A nanobody against an HLA class I E-like alpha chain

The target is the HLA class I histocompatibility antigen, alpha chain E-like, from Hoplias malabaricus: MVFPKERTWNKHTLFYLFTVQSEESSHNIYQFSAVTLLDDTQTDSYSSRDGIRTPKQSWMKEIEESVWRTGTEKLKNEEQWVNKVLQLQLEAFRHKASERHVLQWRNGCEGVKLPDGSVSTLNCINEYGYDGEDLMSYNWTSRQWSVSVKEAQETVEKFNSGSGLDPVLSCQDCVKWMEIYLQHSPQHTPSEYLETCRNQSL

The starting nanobody, numbered sequentially along its chain: EVQLQESGGGLVQAGGSLRLSCAASGSIKNIYSMGWYRQAPGKQREVVAVIFEGLGEFYVDSVKGRFTISRDNAKNTVYLQMNSLKPEDTAVYYCNVVYGSFFYEQEWGKGTLVTVSS

The two are predicted to dock like this:
């Protein structure tokens, strides 16, 4: 029996990077942005200023309109969510309204594309940062949020009691979006076969 | 407010099939997902299959090609067709709905036992 050589990994990543920033005055322009990265390439962006989801790849325009609108609604909901999380951190750190602070939220998935076009989940992440430092992250073994700093403790307790979307479900949603994007994108796997040393880490 | 009732579980030999049904009663607004989870003795509850509103279906790898999730919107019912059953599929199967917009709420059924004999 002859097996074709594996030339490349069919491993893919999809990450959402959300940023929300508080402003120093009552005239502050509140800023939210979302960036989506498929295999480290930006697929689309969304900002609170524009209120629309902008494709960053030509093939993203081929996504069916109702699916595109579902994704846009998701980003608008995430805008409201991360703003609430930012407000919780301002209170938890006892930061003044006159200060500028940044909350970052990174969530996403890693998976292997199968021959039938579906994606097998390898890993997920769901993590928050505040002012450039780790704040809290989801522990996939314990299925609980964990703090990186003591100030996040009350927020983590709210998350563990059910606030926000369940990270497990968010991970499955991420894999479903990855499947959709990979069906429309140009091949991310190189077309030439290489004699690739498989580390058997799959 | 929302109540879920599963049916269709039972005892089946390996290689056999079962079809689970879950009827939702009550008013559901802004469905995010409907799906099936299972819990084997001594293990954590795990996802089996989920329909994401507006996106499609997700299956855990161990059931791909064997199980099919579907929904009848007119009856507000979700189904799980389970084919080529294996002993490791033995578990209590739970129906789940997640709904709402920003603050998601979940409802769970009471569960239905599926036993697959070798």
């Amino acid at each position: 029996m002859v097996f074709p050589k594996e030339r490349t990994w069919n491993k893919h990543t999809l990450f959402y990077l959300f940023t929300v920033q508080s402003e120093e005055s009552s005239h502050n322009i509140y800023q939210f942005s979302a960036v989506t990265l498929l295999d480290d390439t930006q697929t689309d962006s969304y900002s609170s200023r524009d209120g629309i989801r902008t494709p960053k790849q030509s093939w993203m325009k081929e996504i069916e309109e109702s699916v595109w609108r579902t994704g846009t609604e998701k980003l608008k909901n995430e805008e409201q969510w991360v703003n609430k999380v930012l407000q919780l951190q301002l209170e938890a750190f006892r930061h003044k309204a006159s200060e500028r602070h940044v909350l970052q939220w990174r969530n996403g998935c890693e998976g292997v594309k199968l021959p039938d076009g579906s994606v097998s989940t390898l890993n997920c992440i769901n993590e928050y940062g505040y002012d450039g430092e780790d704040l809290m992250s989801y522990n996939w073994t314990s299925r609980q949020w964990s703090v990186s700093v003591k100030e996040a403790q009350e927020t983590v307790e709210k998350f563990n009691s059910g606030s926000g979307l369940d990270p497990v479900l968010s991970c499955q949603d991420c894999v479903k979006w990855m499947e959709i994007y990979l069906q429309h994108s140009p091949q991310h796997t190189p077309s030439e076969y290489l004699e690739t040393c498989r580390n058997q880490s799959l | 407010e929302v109540q879920l009732q599963e049916s269709g579980g039972g005892l089946v030999q390996a290689g056999g099939s079962l079809r689970l049904s879950c009827a939702a009663s009550g008013s559901i607004k802004n469905i995010y997902s409907m799906g099936w989870y299972r819990q084997a003795p001594g293990k954590q509850r795990e996802v089996v299959a989920v329909i994401f509103e507006g996106l499609g279906e997700f299956y855990v790898d161990s059931v791909k090609g064997r199980f099919t999730i579907s929904r009848d919107n007119a009856k507000n019912t979700v189904y799980l067709q389970m084919n080529s059953l294996k002993p490791e599929d033995t578990a209590v199967y739970y129906c789940n709905v997640v709904y709402g917009s920003f603050f998601y709420e979940q409802e769970w059924g009471k569960g239905t036992l599926v036993t697959v004999s070798s």

Every structure and binding effect here is computed, and none is measured.

Step 1. In silico, mutating the binder's lysine 29 to serine and phenylalanine 102 to serine should raise affinity. Position 29, in CDR1, makes no lasting contact either way. In CDR3, Phe102 lay against the target's Gln80, whereas serine only grazes Asn77. Elsewhere, the binder's Tyr32 and Tyr37 gain hydrogen bonds, while packing against the target's Leu165 and Leu169 is reduced. We cannot tell which mutation helps, and both enter the template, our best design so far.

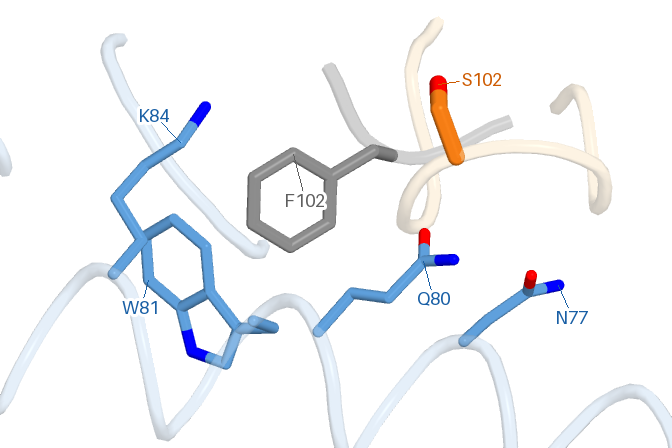
Phenylalanine 102 to serine, with the old side chain gray, the new one orange, and target residues Asn77, Gln80, Trp81 and Lys84 blue. Dashes in these pictures mark polar contacts in a single prediction; the text goes by what most predictions agree on, which may be fewer bonds.

Step 2. Changing serine 102 to leucine gives a predicted gain in affinity. Leucine restores the contact with the target's Gln80, plausibly because it reaches where serine cannot. The whole binder also shifts: its Tyr32 returns to Leu165, and its Tyr37 trades a hydrogen bond with Gln172 for one with Asp166. The gain may therefore be partly indirect. Leu102 joins the template.

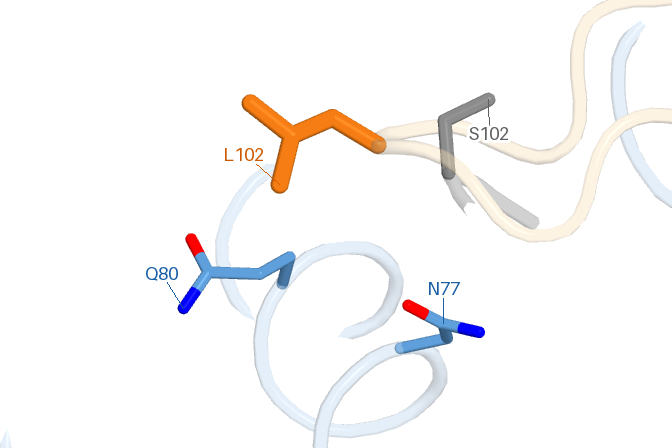
Serine 102 to leucine, beside target residues Asn77 and Gln80.

Step 3. With phenylalanine 52 to serine and serine 101 to arginine, the variant looks, by prediction, like a far worse binder. No reliable complex emerges. In the template, Phe52 of CDR2 covers the target's Leu169, Gln172 and Asp173, while Ser101 of CDR3 just brushes Asn77. Losing that broad ring is a likely cost, though the long, charged arginine could also be responsible. We keep neither.

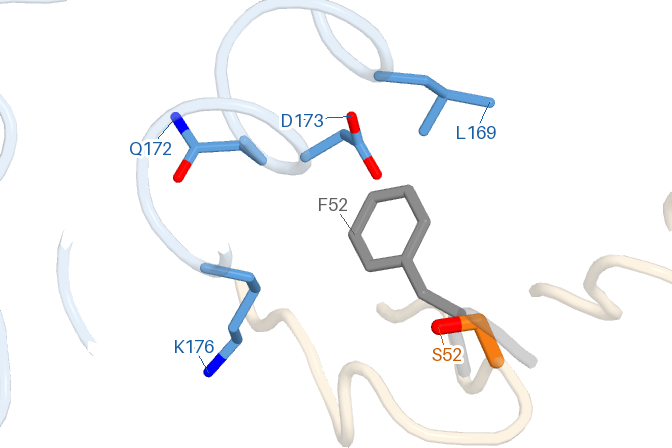
Phenylalanine 52 to serine, laid onto the template's pose, with target residues Leu169, Gln172, Asp173 and Lys176.

Step 4. Now we take tyrosine 32 to phenylalanine and tyrosine 104 to leucine, and the predicted call is sharply reduced binding. The binder's placement becomes uncertain. Tyr32, in CDR1, rests on the target's Leu165 and Asp173 and hydrogen-bonds to the latter, for which phenylalanine lacks the hydroxyl. Tyr104, in CDR3, lies against Glu78, Trp81 and Leu165, and leucine offers these no flat ring. Either loss could matter, and the template stands.

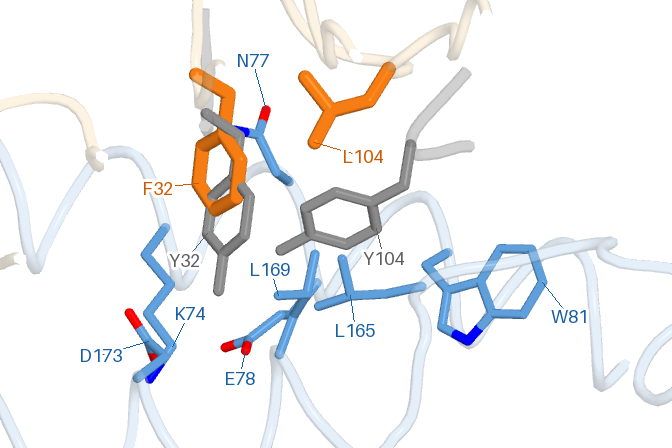
Tyrosine 32 to phenylalanine and tyrosine 104 to leucine, laid onto the template's pose, with target residues including Glu78, Trp81, Leu165 and Asp173.

Step 5. We alter the binder by glycine 100 to leucine, and its modelled grip stays about the same. This CDR3 glycine hydrogen-bonds through its backbone to the target's Asn77, and leucine leans on that residue instead. Other contacts come and go. Apparently there is room for a side chain but little reward, so Gly100 stays.

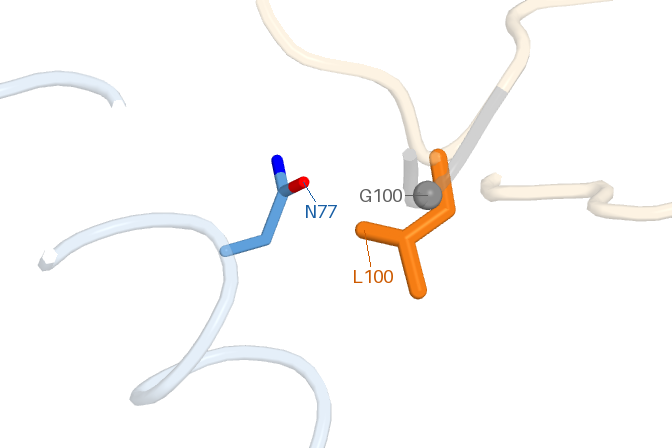
Glycine 100 to leucine, beside target residue Asn77.

Step 6. With tyrosine 104 to phenylalanine, predicted binding worsens greatly. We get no trustworthy pose, although the ring that meets the target's Glu78, Trp81 and Leu165 is preserved. Only the hydroxyl is gone, so we infer that it matters, perhaps as a polar partner for Glu78. The template's contacts show only packing here, so they do not settle the reason. We retain tyrosine.

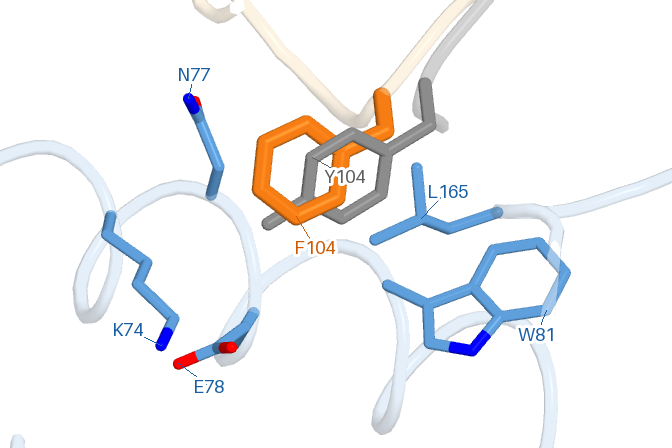
Tyrosine 104 to phenylalanine, with target residues including Glu78, Trp81 and Leu165.

Step 7. In silico, glycine 100 to asparagine with phenylalanine 103 to lysine should leave affinity roughly unchanged. Asn100 supplies its own hydrogen bond to the target's Asn77, and the backbone of the binder's Ser101 adds another. Phe103, in CDR3, lay on Trp81 and Lys84; lysine touches only Lys84, bringing two positive charges together. Gains and costs may cancel, or both may be small. Neither mutation is adopted.

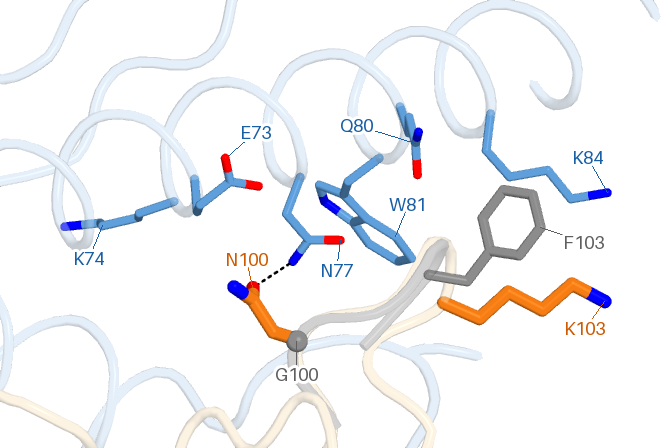
Phenylalanine 103 to lysine and glycine 100 to asparagine, with target residues including Asn77, Trp81 and Lys84.

Step 8. Changing glycine 56 to tryptophan brings a large predicted loss in affinity. Gly56, in CDR2, makes only glancing contact with the target's Lys176, yet the variant finds no dependable pose. That lost contact hardly explains the result. Tryptophan may be too bulky, or the loop may need a backbone shape that favors glycine. Gly56 remains.

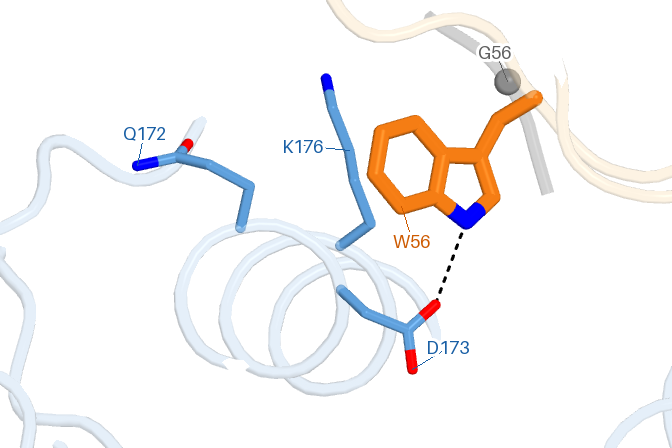
Glycine 56 to tryptophan, with target residues Gln172, Asp173 and Lys176.

Step 9. The variant with tyrosine 32 to glutamine and phenylalanine 58 to serine looks, computationally, like a much weaker binder. Its position on the target is unresolved. Glutamine can form hydrogen bonds but lacks the ring that Tyr32 lays on the target's Leu165 and Asp173. Serine, in turn, removes the CDR2 ring resting on Gln172. We cannot divide the blame, and we drop both.

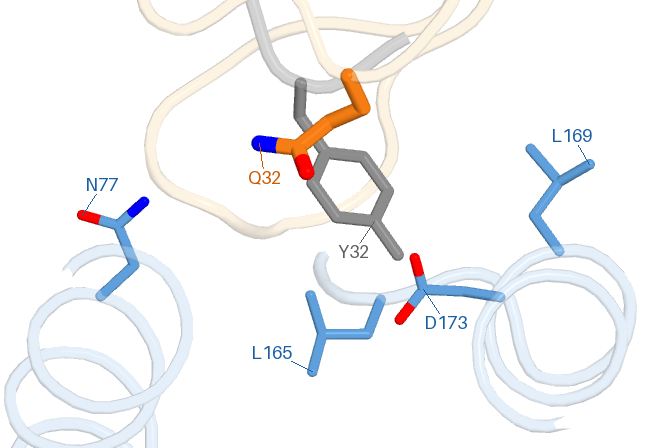
Tyrosine 32 to glutamine, with target residues Asn77, Leu165, Leu169 and Asp173.

Step 10. Next come phenylalanine 58 to asparagine and tyrosine 104 to leucine, and the predicted call is severely reduced binding. No convincing complex forms in the model. The binder gives up one ring against the target's Gln172 and another against Glu78, Trp81 and Leu165. Since position 104 has already proved sensitive, this says little about Phe58. The template is unchanged.

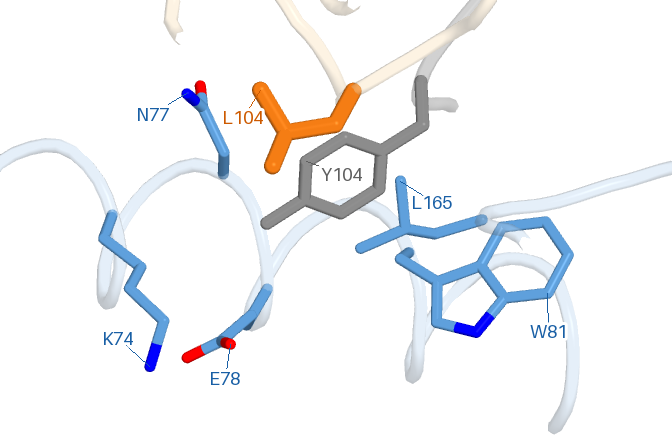
Tyrosine 104 to leucine, with target residues including Glu78, Trp81 and Leu165.

Step 11. We mutate leucine 55 to glutamine, and the computed grip loosens drastically. Leu55, in CDR2, nestles against the target's Lys176 and Trp177, while the variant has no well-defined pose. A tryptophan ring and the hydrocarbon stem of a lysine offer a greasy surface, which probably suits a polar amide poorly. We leave glutamine behind.

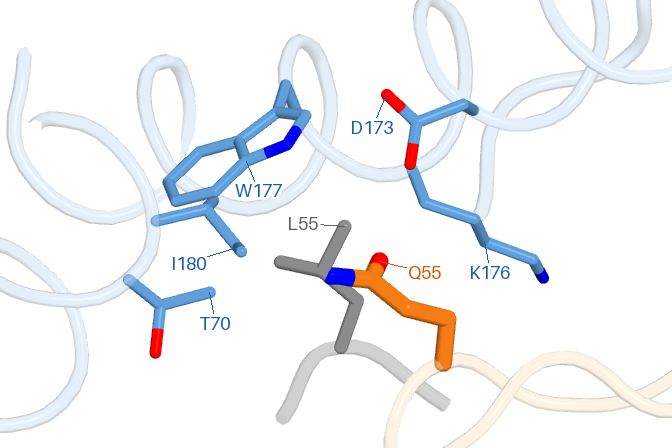
Leucine 55 to glutamine, with target residues including Lys176, Trp177 and Ile180.

Step 12. With tyrosine 104 to leucine alone, expected binding falls steeply. Again the binder cannot be placed reliably, suggesting that a nonpolar side chain is not enough against the target's Glu78, Trp81 and Leu165. This mutation could by itself account for steps 4 and 10, so those steps prove nothing about positions 32 and 58. Tyr104 stays.

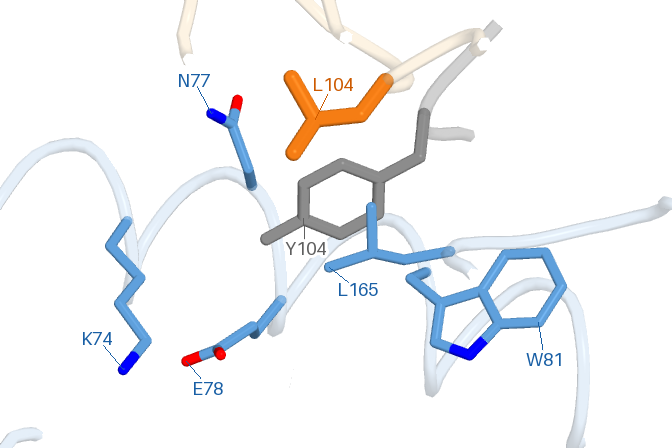
Tyrosine 104 to leucine, shown with target residues Lys74, Asn77, Glu78, Trp81 and Leu165.

Step 13. In silico, leucine 102 to isoleucine with tyrosine 104 to asparagine should lower affinity greatly. Isoleucine still meets the target's Gln80, but Asn104 leaves the tyrosine's partners and merely skims Gly164. The binder shifts, and its Tyr37 loses the hydrogen bond to Asp166. Given the earlier steps, position 104 is the likelier cause, though it is not isolated here. Both mutations are set aside.

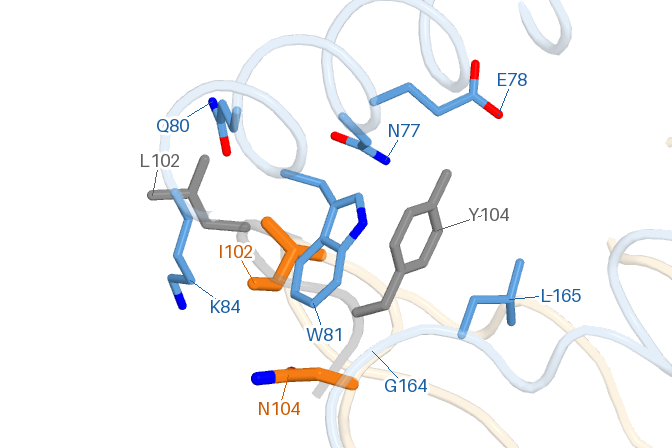
Tyrosine 104 to asparagine and leucine 102 to isoleucine, with target residues including Glu78, Gln80, Trp81 and Gly164.

Step 14. Pairing leucine 55 to methionine with glycine 56 to glutamine gives a large computed loss in affinity. There is no credible pose to inspect. Methionine is hydrophobic but unbranched, and may fit the target's Lys176 and Trp177 less well. Alternatively, the loop may resist losing Gly56, as step 8 suggests. We carry neither forward.

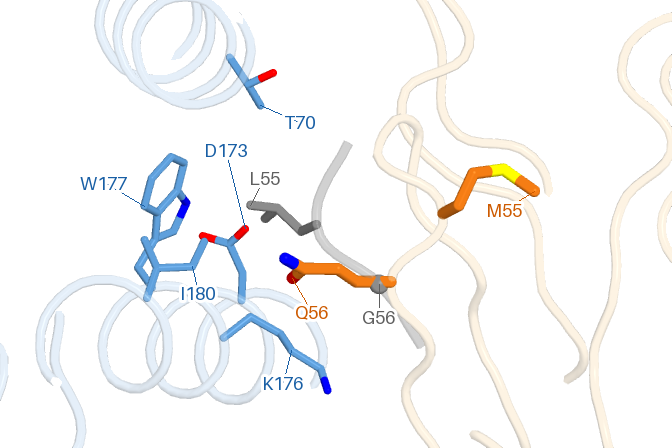
Leucine 55 to methionine and glycine 56 to glutamine, laid onto the template's pose, with target residues including Lys176 and Trp177.

Step 15. With leucine 55 to isoleucine and phenylalanine 103 to glycine, the variant looks, by prediction, like a better binder. Ile55 keeps the target's Lys176 and Trp177 and also reaches Ile180. Gly103 gives up packing on Trp81 and Lys84, but its backbone hydrogen-bonds to Asn77. The backbones of the binder's Tyr104 and Leu102 gain bonds to Asn77 and Lys84, respectively. Glycine may let CDR3 settle closer, though we cannot credit either mutation separately. Both are kept.

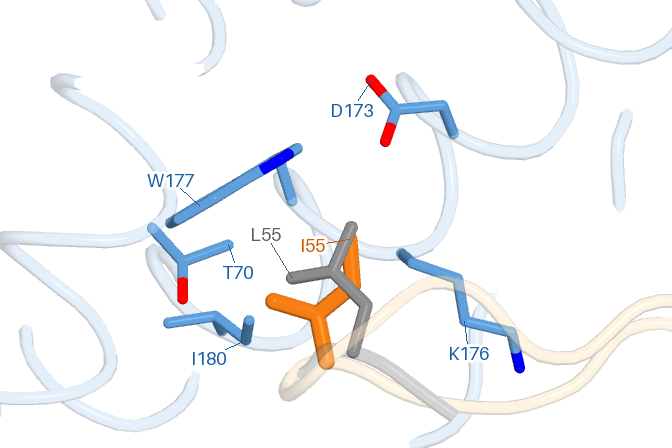
Leucine 55 to isoleucine, with target residues including Lys176, Trp177 and Ile180.

This is our best design overall. It carries Ser29, Ile55, Leu102 and Gly103, has a confidently modelled interface, and is predicted to bind far better than the starting nanobody.

Its sequence is: EVQLQESGGGLVQAGGSLRLSCAASGSISNIYSMGWYRQAPGKQREVVAVIFEGIGEFYVDSVKGRFTISRDNAKNTVYLQMNSLKPEDTAVYYCNVVYGSLGYEQEWGKGTLVTVSS

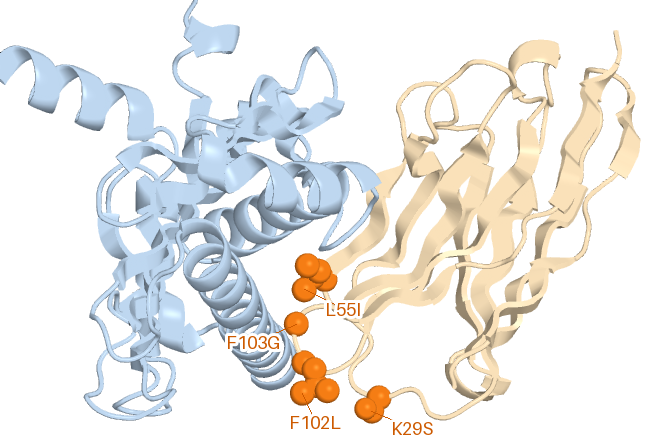
The final complex, with the target pale blue, the binder pale orange, and side chains that differ from the start as orange spheres.

So what does this target want? On its largely helical site, the predictions most clearly favor tyrosine at binder position 104. In the final model it packs against the target's Asn77, Glu78, Trp81 and Leu165 and hydrogen-bonds to Glu78. Around it, they favor leucine over serine at 102, and a CDR3 backbone free to bond with Asn77. In CDR2, they favor a branched hydrophobic residue at 55, facing Lys176, Trp177 and Ile180, followed by glycine.

The binder's Tyr32, Phe52 and Phe58 cover the target's helical stretch around Leu169, Gln172 and Asp173, and its framework Tyr37 bonds to Asp166. These are prudent to keep, although none is tested alone. Extra bulk at 100 brings no predicted benefit, and the ring at 103 appears dispensable. The predictions argue against glutamine at 55, tryptophan at 56, and every replacement tried for Tyr104, even phenylalanine.